# A minibinder against an MPN domain-containing protein

The binder covered a mixed surface on an MPN domain-containing protein from Pseudomonadota: a hydrophobic loop, a partly nonpolar helix face, and a rim rich in charged side chains.

Target sequence: MAGQDVFSAEVLGAIYRHAAETYPEECCGFVFADARVHRGENIQNQLNERSPEVYRRSAANGYTFAVADTLLLNRSLRGDNPVRVIYHSHPDVGAYFSREDEDKALFMGQPIHPVTYLVVDVRAGEAMGAKLFEWNGEGFVCSREFPGNP

Starting binder, 94 residues: MYKYKEAFKKMSDEELIKLLVAYFKLKGIDDPDVFFSIFLNAYIIKNEIFDEDKKELKKILDYHIEATKKMKKLYEEPSTPEEDKKIIKKLLGL

Predicted structure:
């Protein structure tokens, strides 16, 4: 079951609205196997405010899922309706899979979760498109591109 | 990461942190956002926290504070390798 089945215009529209509404900060969330979109809570600002010497990124240039979202993710992966896609947005920098994104996606040389990653390019409050990144056995590569405003 | 569940369960929280610091040293990763993301997932798996019980959520919400405290303790231990102390220093913003 590839992530292609979940990427209807309706799903992409929901993701793009979340990204546009969150601009100029990063949004994050999930798409489940049944195509339900879950808006995650990005707690990067709370971490930055609590410990700015440790968490130097704000939500403008980083994201961290709230604990409840991480619990939901892990629980789903053991159930009948697992998360298939983790998404986040990149305000004003384009849809690419950064070193940080890849480092969060790996553990001991393998994907940390059996999911794909969608990165949304948002500029001036509009989703310009997105790229899907998948593990190919050696690295995460862009496997699909989506236009803005499906 | 779930395949490491049994190994994680045999560790104390401090031992899990030591493992992750060593892993970050091996990979050359010193980004605290990445560290806490990976550690939170490992912690959830280690302790089998799959419920959205409010008590469990509050306990987990305080977890990053406890992880920072444990990393600071490791930083201060004479037996901790200097390479590990360098990574901990960067992760804690010292």
């Amino acid at each position: 079951m590839a992530g292609q089945d979940v990427f209807s215009a309706e799903v992409l529209g929901a993701i793009y609205r979340h990204a546009a509404e969150t601009y100029p900060e990063e949004c994050c969330g999930f798409v489940f196997a049944d195509a339900r979109v879950h808006r995650g809570e990005n707690i990067q600002n709370q971490l930055n405010e609590r410990s700015p010497e440790v968490y130097r990124r704000s939500a403008a240039n980083g994201y961290t899922f709230a604990v409840a979202d991480t619990l939901l993710l892990n629980r789903s992966l053991r159930g009948d309706n697992p998360v298939r896609v983790i998404y986040h947005s990149h305000p004003d920098v384009g849809a690419y899979f950064s070193r940080e994104d890849e480092d969060k996606a790996l553990f001991m040389g393998q994907p940390i979760h059996p999911v794909t990653y969608l990165v949304v390019d948002v500029r001036a409050g509009e989703a310009m498109g997105a790229k899907l990144f998948e593990w190919n056995g050696e690295g995460f590569v862009c496997s699909r591109e989506f236009p803005g405003n499906p | 990461m779930y395949k490491y569940k049994e190994a994680f369960k045999k560790m104390s929280d401090e031992e899990l942190i030591k493992l992750l610091v060593a892993y970050f040293k091996l990979k050359g990763i010193d980004d605290p956002d990445v560290f806490f993301s990976i550690f939170l997932n490992a912690y959830i798996i280690k302790n089998e926290i799959f419920d959205e019980d409010k008590k469990e959520l509050k306990k987990i919400l305080d977890y990053h504070i406890e992880a920072t405290k444990k990393m600071k303790k490791l930083y201060e231990e004479p037996s901790t390798p200097e390479e590990d102390k360098k990574i901990i220093k960067k992760l804690l913003g010292l």

The binder's N-terminus and first two helices gathered around target loop residues F107, M108 and I112. Its helices 3 and 4 lay against target V67, T70 and L71, while the start of helix 3 met target Y55, R57, E100 and D103 on the rim.

All structures and binding effects here were computed, not measured. Each mutant was compared with its parent, the best design up to that point. Substitutions always refer to the binder, and target residues are labelled as such.

## Helix 3 and its neighbours

With L20G and F36L, the binder was predicted to bind much less strongly. L20 had rested on target F107, a contact glycine could not keep, whereas L36 retained target Y55 and added L47. Glycine may also have loosened helix 2, though this pair did not separate the two effects.

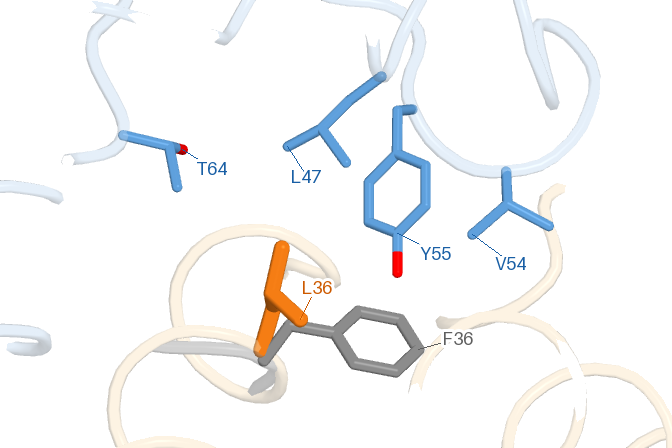
F36L near target L47, V54, Y55 and T64, with the old side chain gray, the new one orange and target residues blue. In every panel, a dashed line is a polar contact in that particular model; only those that persist from model to model count as bonds in the text.

For the I29Y, V34Q, I44Y and L57M mutant, modelled engagement faded sharply. Q34 hydrogen-bonded to the backbone of target D103 but gave up valine's packing against target E100 and K104. Y44 lost target T70 and M57 lost target L71, suggesting that the original aliphatic side chains fitted the helix face better.

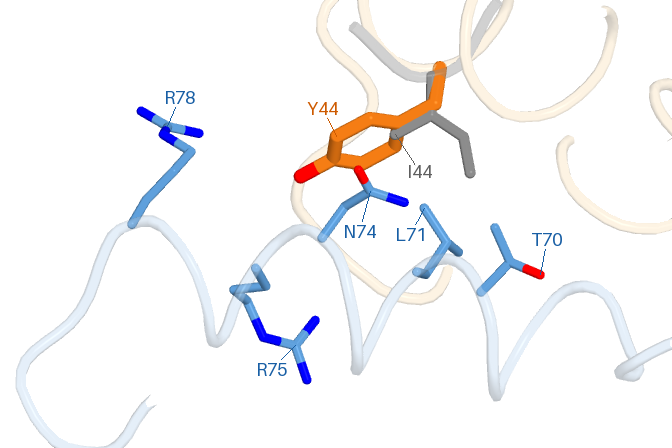
I44Y beside target T70, L71, N74, R75 and R78.

With F36L and I60L, predicted binding came out about equal to the parent's, and the parent was kept. L36 again touched target L47 and Y55, while L60 preserved isoleucine's contacts with target V67 and L71. The tolerance of F36L here pointed to L20G as the likelier cause of the first mutant's loss.

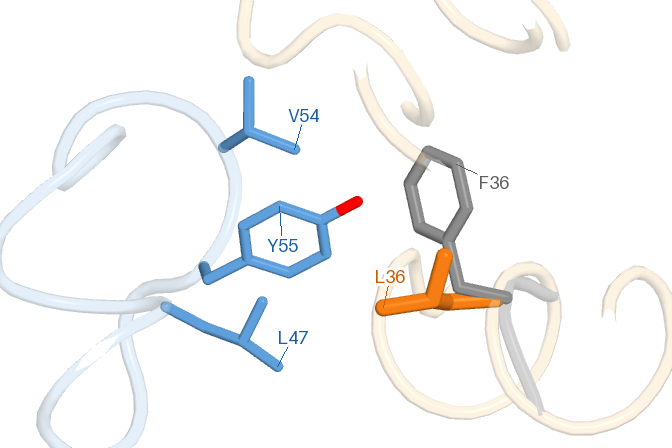
F36L beside target L47, V54 and Y55.

## The hydrophobic loop and the helix face

After Y4R and I29V, the complex was expected to form less readily. V29 still met target D103, but R4 abandoned the tyrosine's contacts with target F107 and M108 and only grazed Q110. Binder M1 also lost its backbone hydrogen bond to target I112. A charged side chain probably suited this nonpolar cluster poorly.

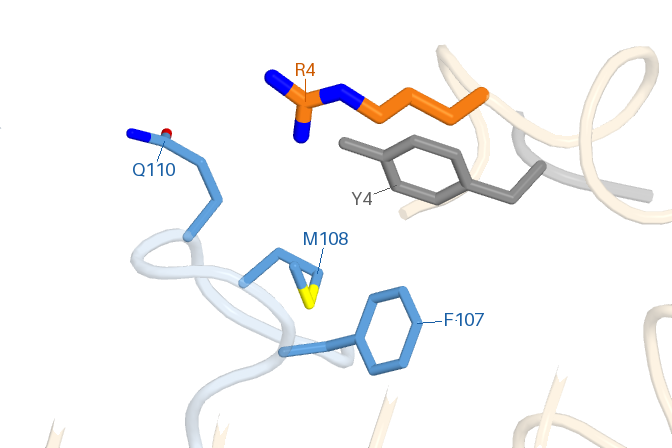
Y4R near target F107, M108 and Q110.

In the model, L20P, V34L, I44P and L61I appeared to leave the binder far worse at binding. No reliable placement emerged, so new contacts could not be read. Proline lacks the amide hydrogen used in helical bonding, and may have distorted the helices where L20 had met target F107 and I44 had met target T70, L71 and N74.

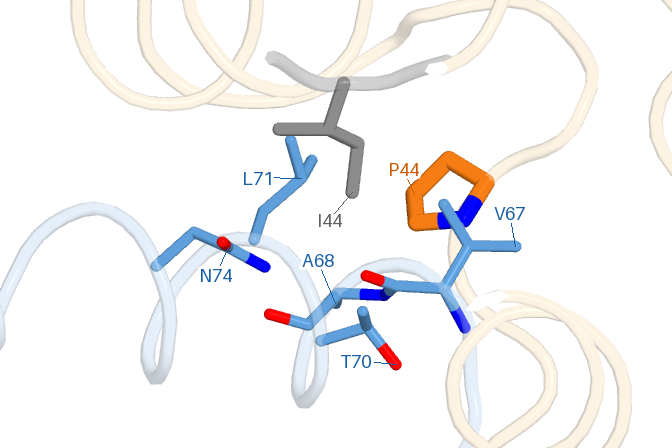
I44P laid onto the parent's pose, near target V67, T70, L71 and N74.

For predicted binding, Y4L, V34K, L61V and L91V were very harmful. K34 formed a salt bridge with target D103 but lost target K104, L4 no longer reached target M108, and V61 fell short of target V67. The backbone bond from binder M1 disappeared again. The new charge pair apparently could not offset these losses.

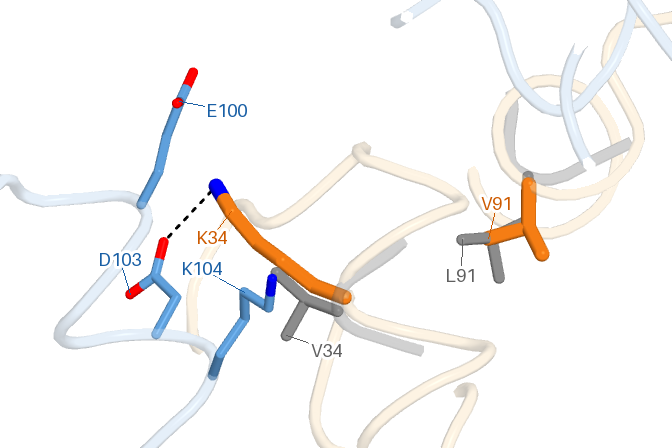
V34K and L91V, shown with target E100, D103 and K104.

With M1W and I60L, the binder was predicted to bind less strongly. W1 still lay against target F107 and I112 but lacked methionine's backbone hydrogen bond, and L60 kept only target V67. Since I60L had been tolerated alongside F36L, the bulky tryptophan was the likelier cause.

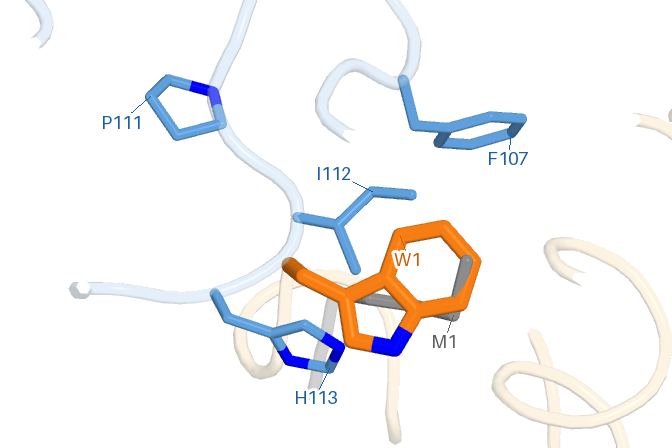
M1W beside target F107, P111, I112 and H113.

## The charged rim and adjoining contacts

The P32V and V34H mutant's engagement likely faded, according to the model. V32 added target Y55 to the proline's contact with target V54. H34 bonded to the backbone of target D103 but left E100, and binder S37 lost target K104. A ring may have fitted here less easily than compact valine.

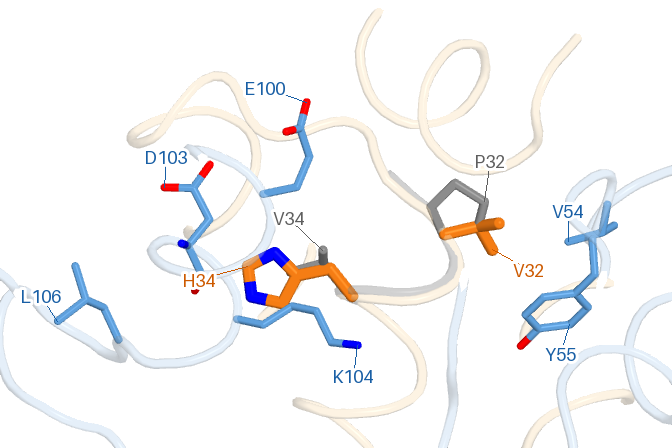
V34H and P32V among target V54, Y55, E100, D103 and K104.

With D31W, P32I, I60W and G93N, computed binding came out much weaker than the parent's. W31 replaced the salt bridge to target R57 with simple packing, and W60 reached the same target residues as isoleucine, V67 and L71. Lost charge pairing and added bulk plausibly outweighed a new hydrogen bond from N93 to the backbone of target E53.

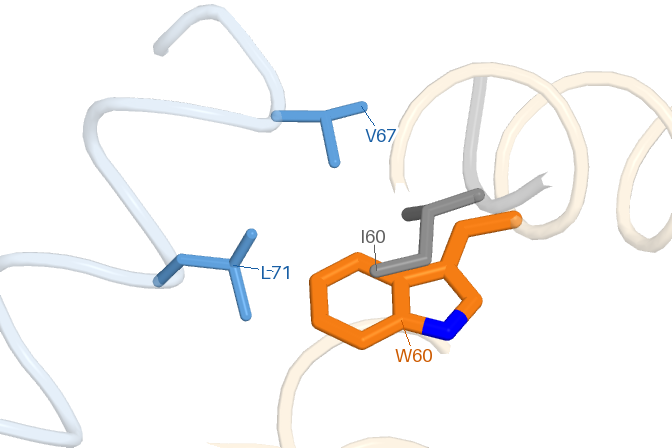
I60W against target V67 and L71.

After D31N, V34A, F50L and D51N, the complex was expected to form about as readily, and the parent stayed. Neutral N31 traded the salt bridge with target R57 for hydrogen bonds to target E100 and D103, while A34 kept target D103 and K104. L50 lost target N74, and binder D33 also lost its salt bridge. The new bonds and reduced repulsion from target E100 may have balanced those losses.

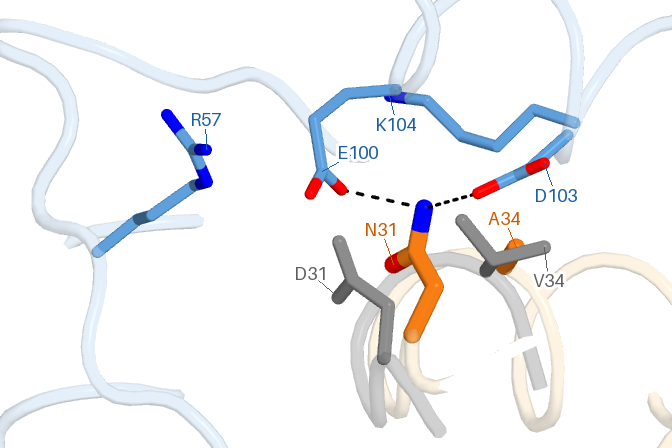
V34A and D31N among target R57, E100, D103 and K104.

In the model, M1I, P32N, I44V and I49L appeared to leave the binder worse at binding. I1 preserved methionine's contacts, and N32 gained a hydrogen bond to the backbone of target V54. However, the shorter V44 lost target T70 and L49 only brushed target L71, so thinner packing on the helix face was a plausible cause.

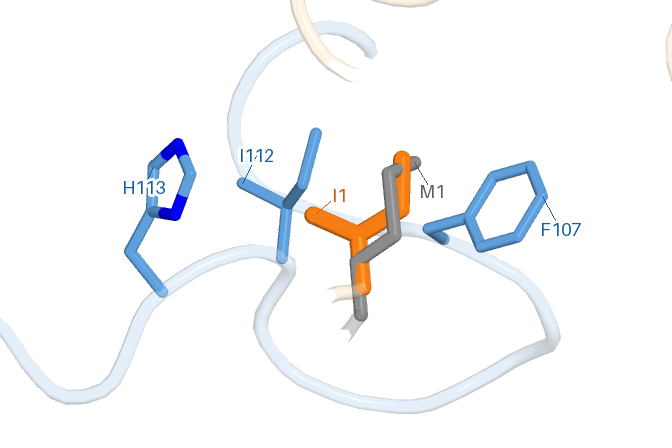
M1I beside target F107, I112 and H113.

For computed binding, I29T, D31E, S37Q and I45S were severely harmful. E31 kept the salt bridge to target R57, but T29 scarcely reached target D103, and Q37 left target K104 for T64, F65 and T70. The binder shifted, and its D33 lost both target Q44 and R57. The longer glutamine may have encouraged that shift.

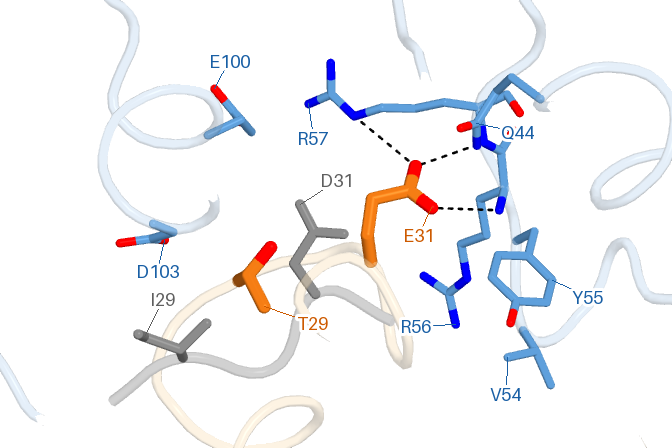
D31E and I29T near target Q44, R57, E100 and D103.

## Along helices 3 and 4

With F36V, I44V, F50K and L91V, the binder was predicted to bind far less strongly. The model found no dependable arrangement of the complex. Smaller side chains at 36 and 44 might have weakened packing on target Y55 and T70, and K50 would have brought positive charge near target R75, but there were no contacts to confirm either idea.

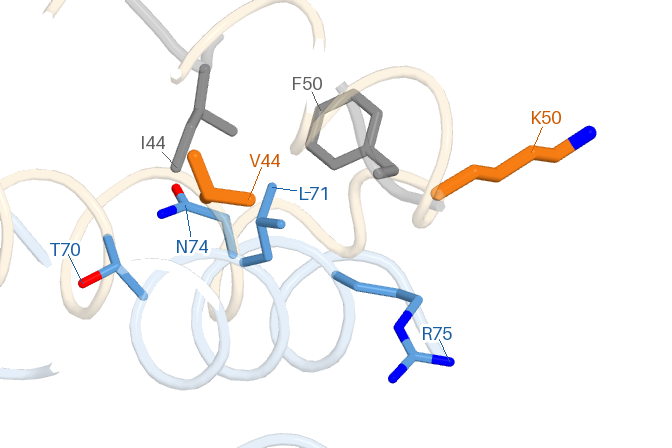
I44V and F50K laid onto the parent's pose, near target T70, L71, N74 and R75.

For the I38L, I45L, F50Y and L57Q mutant, modelled engagement intensified, and it became the parent. L38 packed against target I112 instead of F107, L45 remained peripheral, Y50 made no persistent contact, and Q57 kept target L71 while losing A68. These contacts did not explain the gain, and no single substitution could be credited.

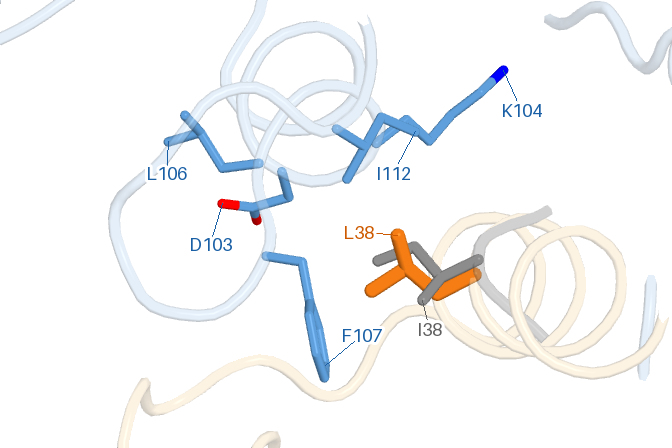
I38L near target K104, L106, F107 and I112.

With F8V, D33Q, V34Y and I65Q, predicted binding came out far weaker than the new parent's. V8 still touched target F107. Q33 and Y34 made new hydrogen bonds, but Q33 could not keep the salt bridge to target R57, Q65 left target R50, and binder F36 lost target Y55. The added polar bonds seemed a poor exchange.

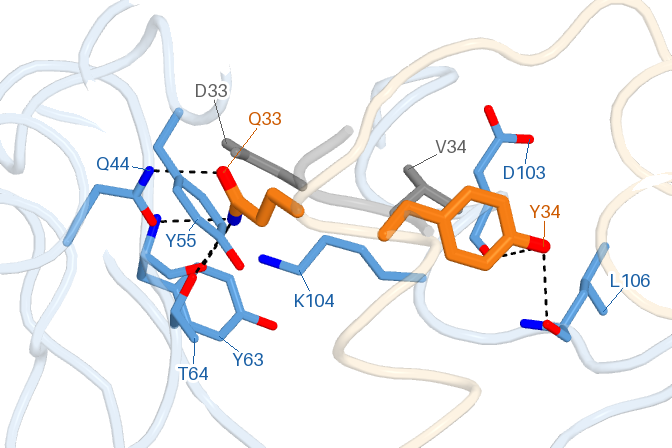
D33Q and V34Y among target Q44, Y55, T64, D103 and L106.

After G28Y, L45R, I49Y and H64L, the complex was expected to form less readily. Y28 kept a backbone bond to target R99. R45 reached in to hydrogen-bond with target N74, I112 and H113, perhaps competing with binder N41, which lost its bond to target H113. Y49 and L64 only skimmed target L71 and Y55, where their predecessors had packed.

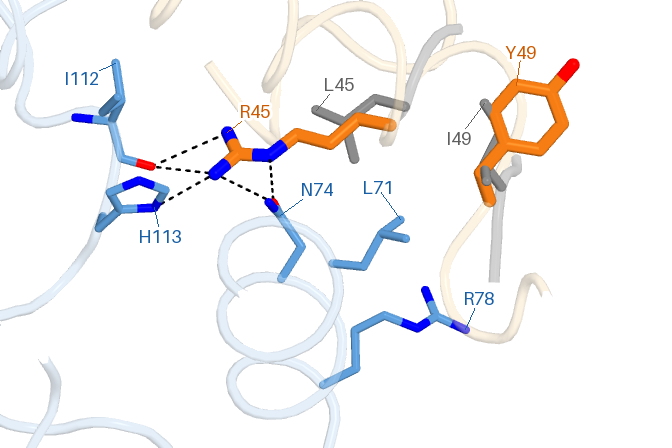
L45R and I49Y near target L71, N74, I112 and H113.

In the model, S37T and E48G appeared to leave the binder better at binding, and both were carried forward. T37 met target K104 as serine had, and position 48 made no lasting target contact before or after. Elsewhere, binder T68 and K69 gained hydrogen bonds to target Y55 and S51, respectively. The benefit may have come indirectly, through the seating of helix 4.

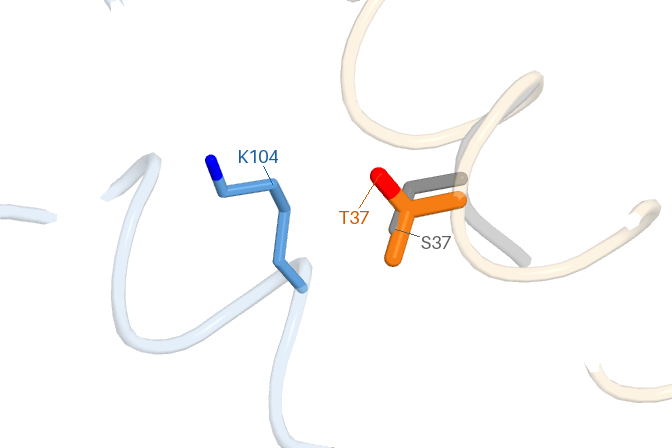
S37T beside target K104.

## The whole interface

The best design combined S37T, I38L, I45L, E48G, F50Y and L57Q. It was predicted to bind far better than the starting binder, with a confidently modelled interface.

Final sequence: MYKYKEAFKKMSDEELIKLLVAYFKLKGIDDPDVFFTLFLNAYILKNGIYDEDKKEQKKILDYHIEATKKMKKLYEEPSTPEEDKKIIKKLLGL

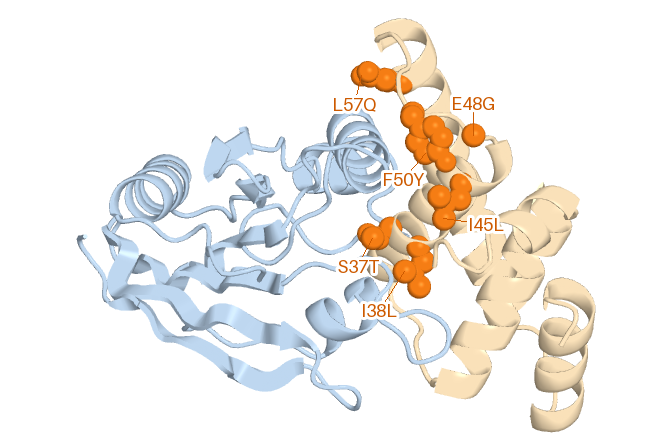
The final complex, with the target pale blue, the binder pale orange and side chains that differ from the start as orange spheres.

The predictions favored a nonpolar and aromatic cover over target F107, M108 and I112, supplied chiefly by binder M1, Y4, F8, L20, Y23 and L38, with the backbone bond from position 1 intact. On the helix face, they favored aliphatic L40, I44, I49 and I60 against target V67, T70 and L71. Position 36 accepted phenylalanine or leucine beside target Y55.

Polar partners bordered these patches in the final model. Binder N41 bonded to target N74 and H113, and binder Y50 now reached target R78. Binder D31 and D33 paired with target R57, D51 with target R75, and D62 with target R50, although a mutant with asparagine at 31 and 51 held level. Near target D103 and K104, the predictions favored small side chains: valine or alanine at 34, and serine or threonine at 37.

Because substitutions came in groups, the cautions remained inferences. The predictions argued against glycine or proline at helical contact sites, arginine at 4, extra bulk at 1, 34 or 37, replacing I44, and gaining hydrogen bonds at the expense of existing packing.